The surface that the antibody covers on this target, a PIN domain-containing protein from Dyadobacter, is a polar patch of helix ends and the loops beside them. Acidic side chains are prominent, with lysines and glutamines between them and a few small or greasy residues at the edges. PIN domains are commonly found in nucleases. The binder is an Fv, a VH paired with a VL, and both chains reach the patch.

Target sequence: MRYLMDTHTLLWFLEDDQKLSKYAETEIADPANQIFVSDITFFEMAIKIALNKLQIARPLAEFIDQTISEDFQILPICHAHIVAYQDVTFHAMHRDPFDRMLIAAALHEGLDIITLDEKFGKCQDVVRIVW
Starting VH and VL sequences: VH: QVQLVQSGAEVKKPGASVKVSCKASGYIFTDYNMHWVRQAPGQRPEWMGWIDPDSGETKYSQKFQDRVNLTRDTSASTVFMELINLRFEDTAIYYCIRLSASSPWGQGTLVTVSS VL: EIVLTQSPLSLPVTLGQPASISCRSSQDNSTKLQRLKINWFQQRPGQSPRRLIYKLPYRASGVPDRFSGSGSGTDFTLRISRVEAEDIGVYYCMQRHDDDYTFGQGTRLEIK

In silico complex, binder last:
């Protein structure tokens, strides 16, 4: 399986929080699965840390290194994702730009999204949602 | 910064109950579960349970399941731990914590059970 | 139910020397996910515990690199490469299993 994590899913996994479902945790930890984390997620985290809305176990740079050491693949933002973003904005979703970029990246890369967020579920005809 | 601020120390008689509050700040309250851990003098910490502040779902350790009740007030970003039928051995410091890797513990609430 | 057994329970050390604390789990933790559930806490005198190692082997924020965690299966170790005076206190291992959390008995670190 090929998965893209949203920001909360990544945070809950790396911080070992029970908010992460047992199914999602098992899929993320299974070495047979390809797990992707977008640079959009790290940018969102940087913003929240600067606003004192997020505290993580290590400095952001080390948190990114931890992500790589888990054998997660970092997905850079490319122009194809940005172009695909335009198609996401035609949905009746009122999502922030970070969520829309994740959906665009998942569409372009053929990834399922691991997320608790019910608002992603309104896109299940377009992107598969796992929890 | 994440802060967990607990209510003050309590002195109770055996058979009474106690309710300790824990006010959270510095993060989105509903994004993480809140745990309660206690530590009697000279003893190891004991996990009591957690609450999901978004749904209100709880899980309790088997030792405390019949005596502990966790609740929350999302508008106040506050979790409450109630322990009933207090015994002398319930004398301990009670902590709230997001058992996440870097989250601080609450400052602790000493509950003393004495006759 | 999981039981964590620490050894030694009391560890006198000389400043500047290494120290090692063992934690044995009654559960065999051979998978990556199981090993990620092993944690270490430090409790200085008069303070609440603080996390040193989470999701073995990661150090928590602000923890000096002289602290490290290792192990697999049933045997896990916290190592301090050079003991300093502020390291006095009690050290606990903790394991999460499903929705349950178990602490070891603690190891009291004392300066000789």
């Amino acid at each position: 399986m090929r998965y893209l994590m949203d920001t909360h899913t990544l945070l809950w996994f790396l911080e070992d929080d029970q908010k992460l479902s047992k199914y999602a945790e098992t899929e993320i930890a299974d070495p047979a699965n390809q797990i992707f984390v977008s640079d959009i997620t790290f940018f969102e985290m940087a913003i929240k840390i600067a606003l004192n809305k997020l505290q993580i176990a290590r400095p952001l740079a080390e948190f990114i290194d931890q992500t790589i050491s888990e054998d997660f693949q970092i997905l850079p933002i490319c122009h194809a994702h940005i172009v695909a973003y335009q198609d996401v904005t035609f949905h009746a979703m009122h999502r922030d730009p970070f969520d829309r970029m994740l959906i665009a990246a998942a569409l372009h890369e053929g990834l399922d999204i691991i997320t608790l967020d019910e608002k992603f579920g309104k896109c299940q005809d377009v992107v598969r949602i796992v929890w | 910064q994440v802060q967990l601020v607990q209510s003050g120390a309590e002195v109770k008689k055996p058979g009474a109950s106690v309710k300790v509050s824990c006010k959270a700040s510095g993060y989105i309250f509903t994004d993480y579960n809140m745990h309660w851990v206690r530590q009697a003098p000279g003893q190891r910490p004991e996990w009591m349970g957690w609450i999901d502040p978004d749904s209100g779902e709880t899980k309790y350790s088997q030792k405390f399941q019949d005596r502990v009740n966790l609740t929350r007030d999302t508008s106040a970003s506050t979790v409450f731990m109630e322990l009933i039928n207090l015994r002398f051995e319930d004398t301990a410091i009670y902590y709230c914590i997001r058992l996440s890797a870097s989250s601080p513990w609450g400052q602790g609430t000493l509950v003393t059970v004495s006759s | 139910e999981i039981v964590l057994t620490q050894s030694p329970l009391s560890l006198p050390v000389t400043l500047g020397q290494p120290a090692s604390i063992s934690c044995r789990s009654s559960q065999d933790n051979s998978t990556k996910l199981q090993r990620l559930k092993i944690n270490w806490f430090q409790q200085r005198p008069g303070q609440s515990p603080r996390r040193l190692i989470y999701k073995l082997p990661y150090r928590a924020s602000g923890v000096p690199d002289r602290f490290s965690g290792s192990g697999s299966g049933t045997d896990f170790t916290l190592r301090i490469s050079r003991v300093e005076a502020e390291d006095i206190g009690v050290y606990y291992c903790m394991q999460r299993h499903d929705d349950d959390y178990t602490f070891g008995q603690g190891t009291r670190l004392e300066i000789k």

Residues are numbered sequentially along each chain. The target's helices contribute H8, L11 to E15, K22, E25, Q66, S69 and E70, and its loops contribute D16 to K19 and N52 to R58. In the starting model, VH D31 bonds to H8, VH D52 pairs with K19, and VH W50 rests on Q18. From VL, K37 and R96 answer the acids around D16, while K32 and Y58 reach E70. Structures and trial outcomes alike are computed, not measured, and the binding effects described here are predictions that only experiments could confirm.

Trial 1 makes the substitution D99E in the third CDR of VL. The modelled interface is essentially unchanged, and the template stays as it was. D99 forms a salt bridge with the target's K22; E99 keeps the negative charge but loses that bridge and lies only near Q18. Around it, VL K32 and Y54 gain contacts with the target's E70 and R58, which may offset the loss.

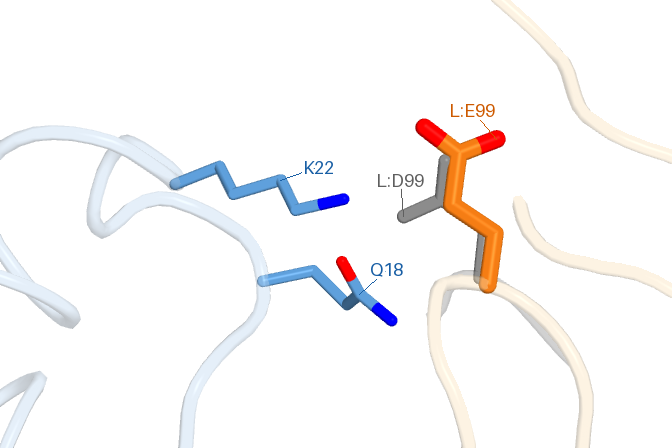
VL D99E, with the old side chain in gray, the new one in orange and target residues Q18 and K22 in blue. Throughout, dashed lines are the polar contacts of just the one model drawn; the text follows the consensus of the predictions, so the two can differ.

Trial 2 turns to the third CDR of VH with S102V. The predicted interface neither gains nor loses appreciably, and the template is retained. S102 rests on the target's A57, whereas V102 spreads over Q55, I56 and A57. The wider nonpolar contact is plausible for a larger aliphatic side chain, but the salt bridge from VL D99 to K22 disappears in the same model.

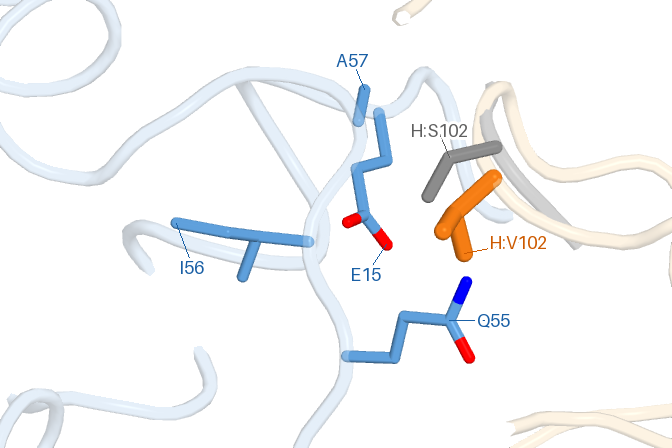
VH S102V beside target residues E15, Q55, I56 and A57.

Trial 3 places arginine at the same position, S102R. Here the modelled interface deteriorates, and the template is kept. R102 merely approaches the target's A57, where the serine makes a settled contact, and the VL D99 bridge to K22 is again absent. A likely reason is that arginine's charge finds no partner at a small, nonpolar alanine.

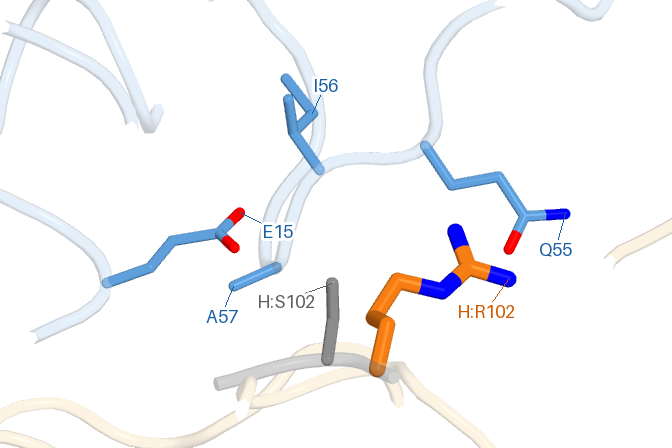
VH S102R beside target residues E15, Q55, I56 and A57.

Trial 4 moves to the first CDR of VH with N33T. The modelled interface improves, and N33T is carried forward in a new template. N33 sits close to the target's D17, Q18 and K19 without a firm contact. T33 hydrogen-bonds to D17 through both its side chain and its backbone, and rests against D17 and Q18. The inference is that a compact hydroxyl-bearing side chain suits this acidic loop; the gain comes despite weaker contact between VL Y101 and Q18.

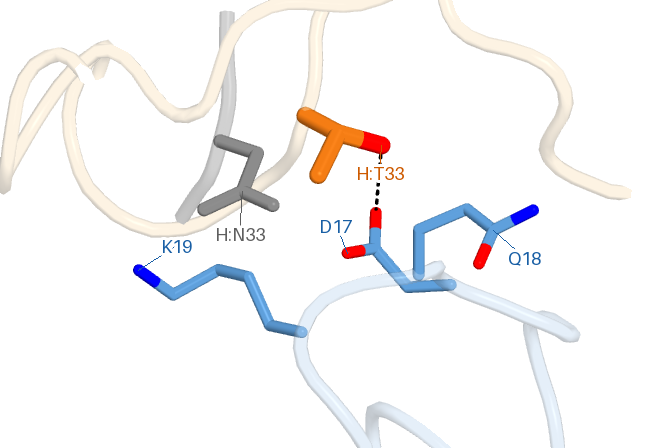
VH N33T beside target residues D17, Q18 and K19.

Trial 5 tests I28T, also in the first CDR of VH. Predicted binding stays level, and the template does not change. Both I28 and T28 lie near the target's K53 without engaging it firmly. With so little contact on either side of the substitution, the loss of a greasy side chain would be expected to matter little.

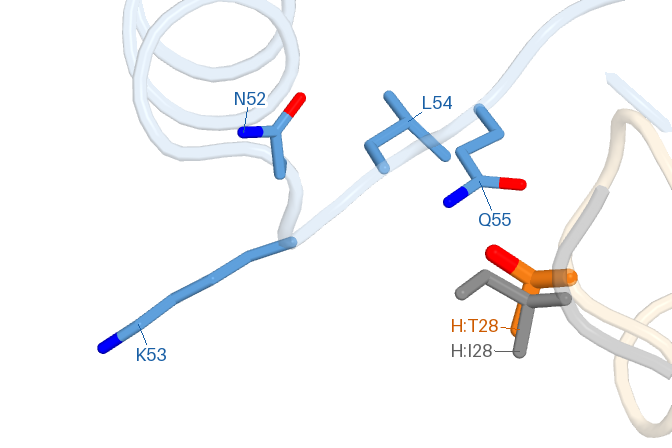
VH I28T beside target residues N52, K53, L54 and Q55.

Trial 6 exchanges one basic residue for another in the first CDR of VL, K32R. The computed ranking is about the same, so the template stands. K32 pairs with the acidic side chain of the target's E70 and also bonds to its backbone; R32 keeps the salt bridge but not the backbone bond. Retention of the positive charge probably explains why so little changes.

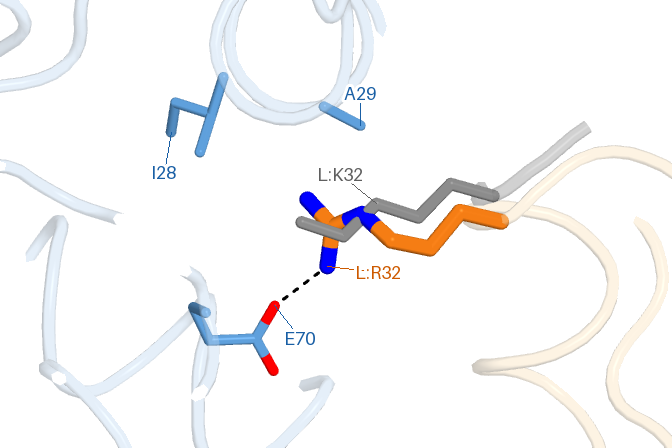
VL K32R beside target residues I28, A29 and E70.

Trial 7 introduces G26T at the start of the first CDR of VH. The model shows no meaningful difference in quality, and the template is left alone. Glycine and threonine alike come only near the target's Q55. Two VL contacts are lost, K55 against F13 and the Y58 hydrogen bond to S69, but the added side chain makes no firm contact that would account for them.

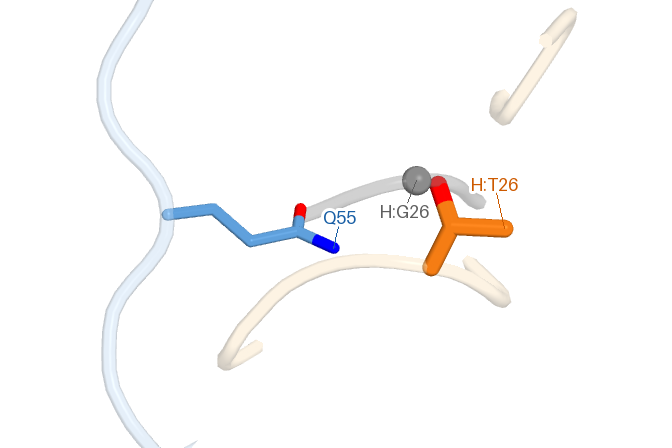
VH G26T beside target residue Q55.

Trial 8 returns to VL position 99 with D99Y. The modelled interface holds its level, and the template remains. In this template D99 only neighbors the target's Q18 and K22. Y99 rests on K22 and hydrogen-bonds to Q18 through its backbone, while the adjacent VL D98 takes up a salt bridge with K22. Against this, VL Y58 loses its bond to S69 and VL R96 its bond to the backbone of D16, so the exchange may simply balance.

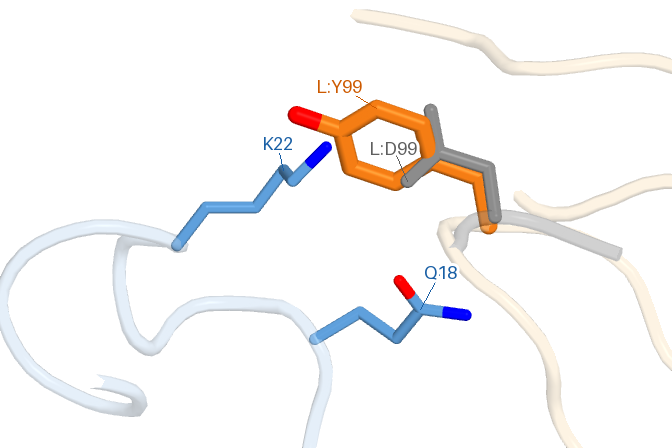
VL D99Y beside target residues Q18 and K22.

Trial 9 revisits VH position 28 with I28M. Once more the predicted interface is much the same, and the template carries on. M28, like I28, stays near the target's K53 without a steady contact. The longer nonpolar side chain finds no additional hold, and VL S61 loses its contact with R58.

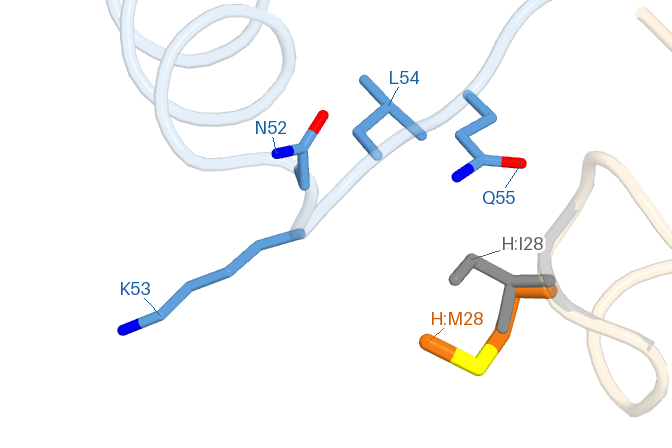
VH I28M beside target residues N52, K53, L54 and Q55.

Trial 10 shortens a nonpolar side chain in the first CDR of VL, L33V. The outcome is a computed tie, and the template is unaltered. Leucine and valine both rest against the target's E25 and A29. They are similar in character, which fits the absence of any clear change.

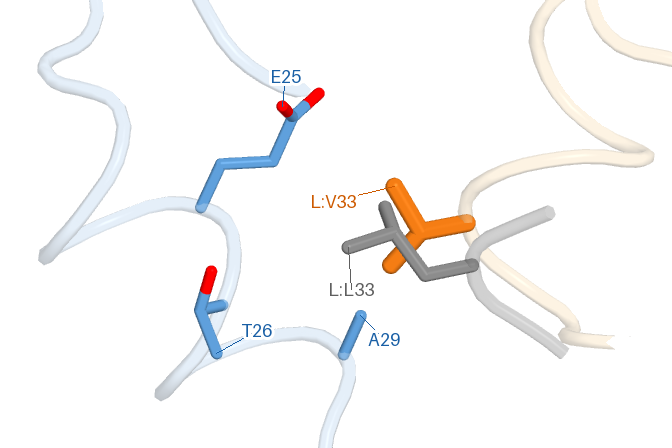
VL L33V beside target residues E25, T26 and A29.

Trial 11 removes a side chain from the second CDR of VL with S61G. The modelled interface is again roughly equal, and the template persists. S61 rests on the target's R58, while G61 only comes close to A57 and R58. VL K55 also leaves F13, and VL Y58 loses its bond to S69. The ranking suggests that the small serine contact contributes little by itself.

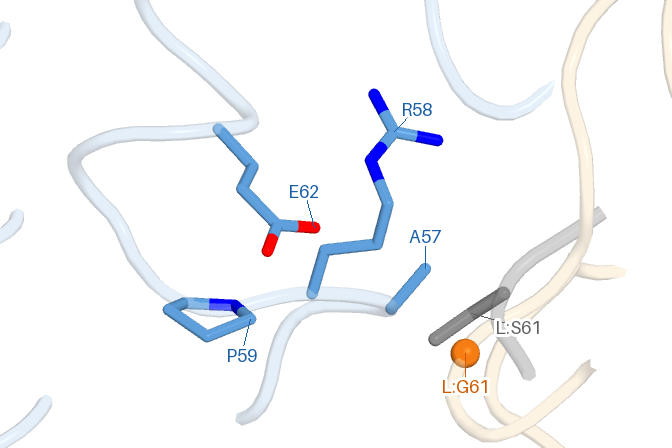
VL S61G beside target residues A57, R58, P59 and E62.

Trial 12 takes away a charge in the first CDR of VL with K37G. The predicted interface shows no clear shift, and the template is kept. K37 forms salt bridges with the target's D16 and E25; G37 has no steady contact. VH Y32 gains contacts with L11 and the backbone of Q55, while VL R96 gives up hydrogen bonds to Q18 and the backbone of D16. The new VH contacts may compensate, though the model does not isolate their effect.

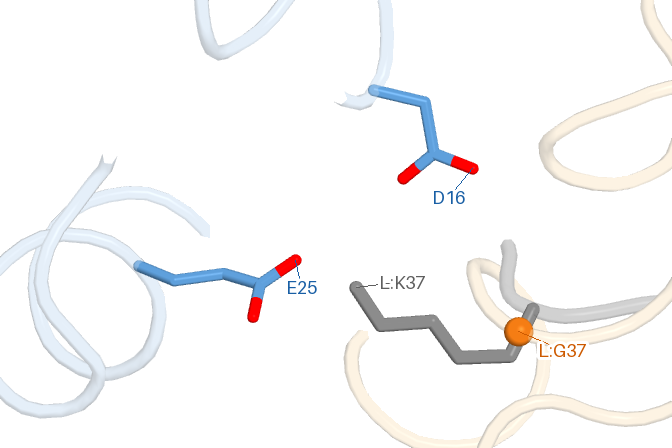
VL K37G beside target residues D16 and E25.

Trial 13 puts an acid into the second CDR of VL with A60D. The modelled interface improves, and A60D joins N33T in the template. Neither A60 nor D60 makes a steady contact with the target. The changes appear in VH instead: I28 now rests on K53, T30 forms a backbone hydrogen bond to K19, and Y32 bonds to the backbone of Q55. VL loses contacts from K32, K55 and S61. The direct contacts do not explain the gain, and its cause stays open.

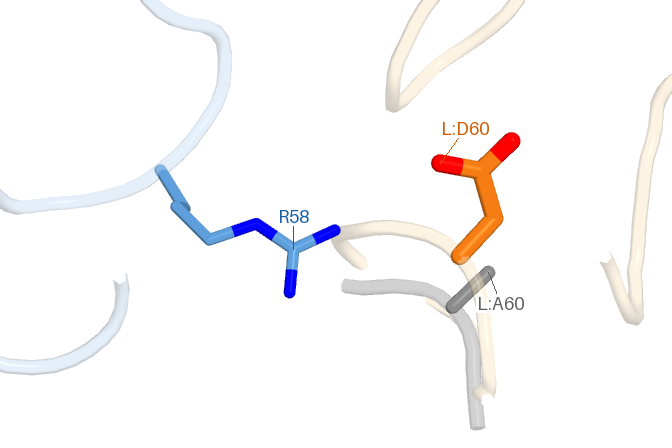
VL A60D beside target residue R58.

Trial 14 enlarges a side chain in the third CDR of VH, S100L. The modelled interface deteriorates, so the template is retained. S100 lies near the target's E15, and L100 presses against it. A greasy side chain is a poor match for a charged glutamate, which may be part of the cost. VH also loses hydrogen bonds from T30 to K19, and from Y32 and R98 to Q55.

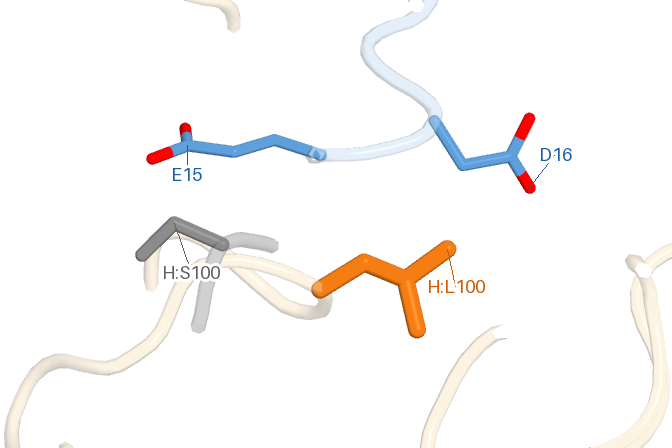
VH S100L beside target residues E15 and D16.

Trial 15 goes back to VH position 33 with T33I. The modelled interface deteriorates, and T33 remains in the template. I33 keeps the backbone hydrogen bond to the target's D17 and rests on D17, Q18 and K19, but it cannot make the side-chain bond that T33 offers. Losing that polar link is a reasonable explanation, although VH W50, VH R98 and VL K37 also lose contacts.

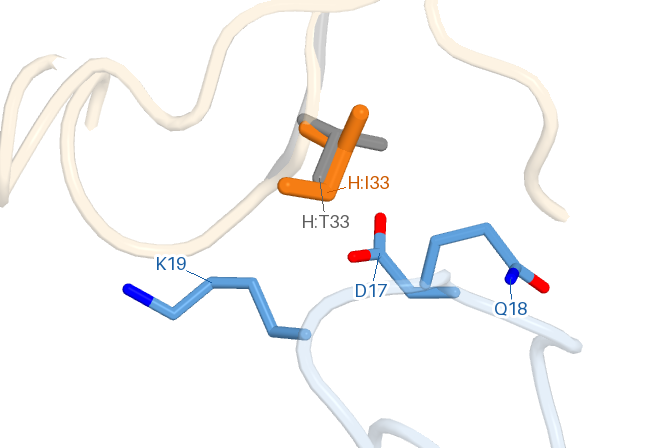
VH T33I beside target residues D17, Q18 and K19.

Trial 16 replaces an aromatic residue in the second CDR of VL, Y58K. The modelled interface deteriorates, and the template stands. Y58 rests on the target's Q66 and E70 and hydrogen-bonds to S69 and E70. K58 gains a salt bridge with E70 but gives up the rest. One charge pair apparently does not replace the tyrosine's combination of aromatic surface and hydrogen bonding.

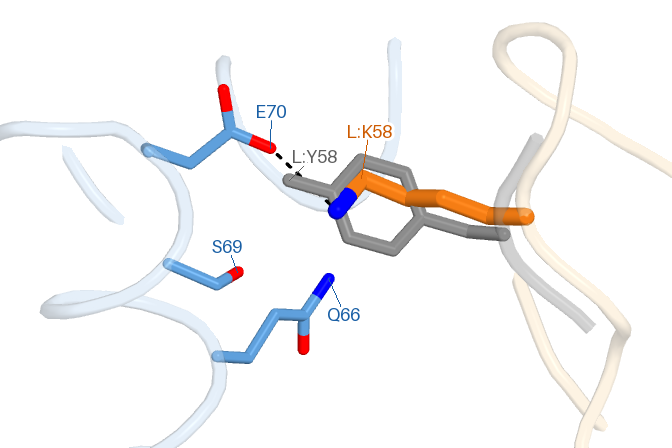
VL Y58K beside target residues Q66, S69 and E70.

Trial 17 alters the third CDR of VL with Y101D. Predicted quality is about the same, and the template is not replaced. Y101 hydrogen-bonds to the target's Q18 and rests on it, whereas D101 makes no steady contact. VL D98 loses its backbone bond to Q18 as well, while VL K32 regains a bond to the backbone of E70. The contacts do not fully explain why these losses cost so little.

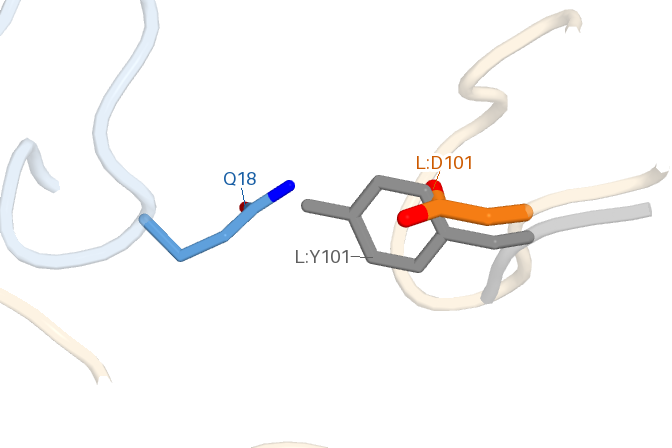
VL Y101D beside target residue Q18.

The best design is therefore the starting Fv with VH N33T plus VL A60D. It ranks far above the starting design in the predictions, and its modelled interface carries moderate confidence.

Final VH and VL sequences: VH: QVQLVQSGAEVKKPGASVKVSCKASGYIFTDYTMHWVRQAPGQRPEWMGWIDPDSGETKYSQKFQDRVNLTRDTSASTVFMELINLRFEDTAIYYCIRLSASSPWGQGTLVTVSS VL: EIVLTQSPLSLPVTLGQPASISCRSSQDNSTKLQRLKINWFQQRPGQSPRRLIYKLPYRDSGVPDRFSGSGSGTDFTLRISRVEAEDIGVYYCMQRHDDDYTFGQGTRLEIK

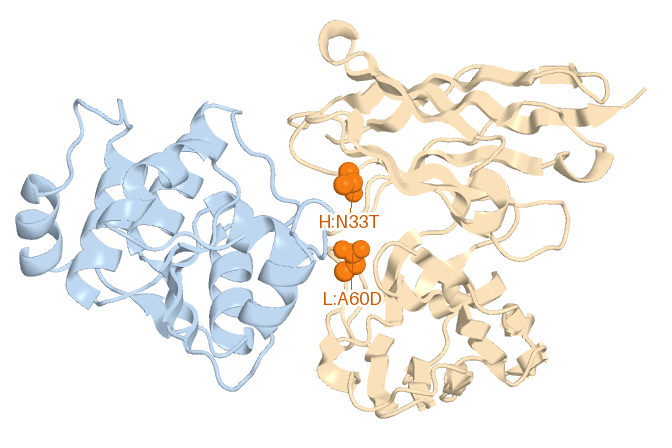
The whole final complex, with the target in pale blue, the binder in pale orange, and the substituted side chains VH T33 and VL D60 as orange spheres.

What the predictions favor on this target is a polar, well-fitted interface. The clearest position is VH 33, beside D17. Threonine, with its small size and side-chain hydrogen bond, ranks above both asparagine and isoleucine. Asparagine is polar too but makes no firm contact there, so polarity alone is not enough. VL 58 favors tyrosine, which serves Q66, S69 and E70 together; lysine satisfies only E70 and ranks lower.

The third CDR of VH calls for restraint. At position 100, near E15, serine is preferred to leucine. At position 102, beside A57, serine and valine rank alike, while arginine is disfavored. VL 60 favors aspartate over alanine, but without a direct contact to explain it, this is a result to note rather than a general rule.

Basic VL side chains suit the acids of the patch, with K32 or R32 facing E70, and K37 and R96 facing D16 and E25. Even so, K37 can become glycine without a clear predicted penalty, so a visible salt bridge is not proof of a large contribution. VH 26 and 28, and VL 33, 61, 99 and 101, also tolerate the substitutions tried. VH D31, W50 and D52 hold contacts with H8, Q18 and K19 in the final model, but they are never varied, so their importance remains untested. The main things to avoid are greasy bulk against E15, a charge with no partner beside A57, and the loss of side-chain hydrogen bonds to D17 or around S69 and E70.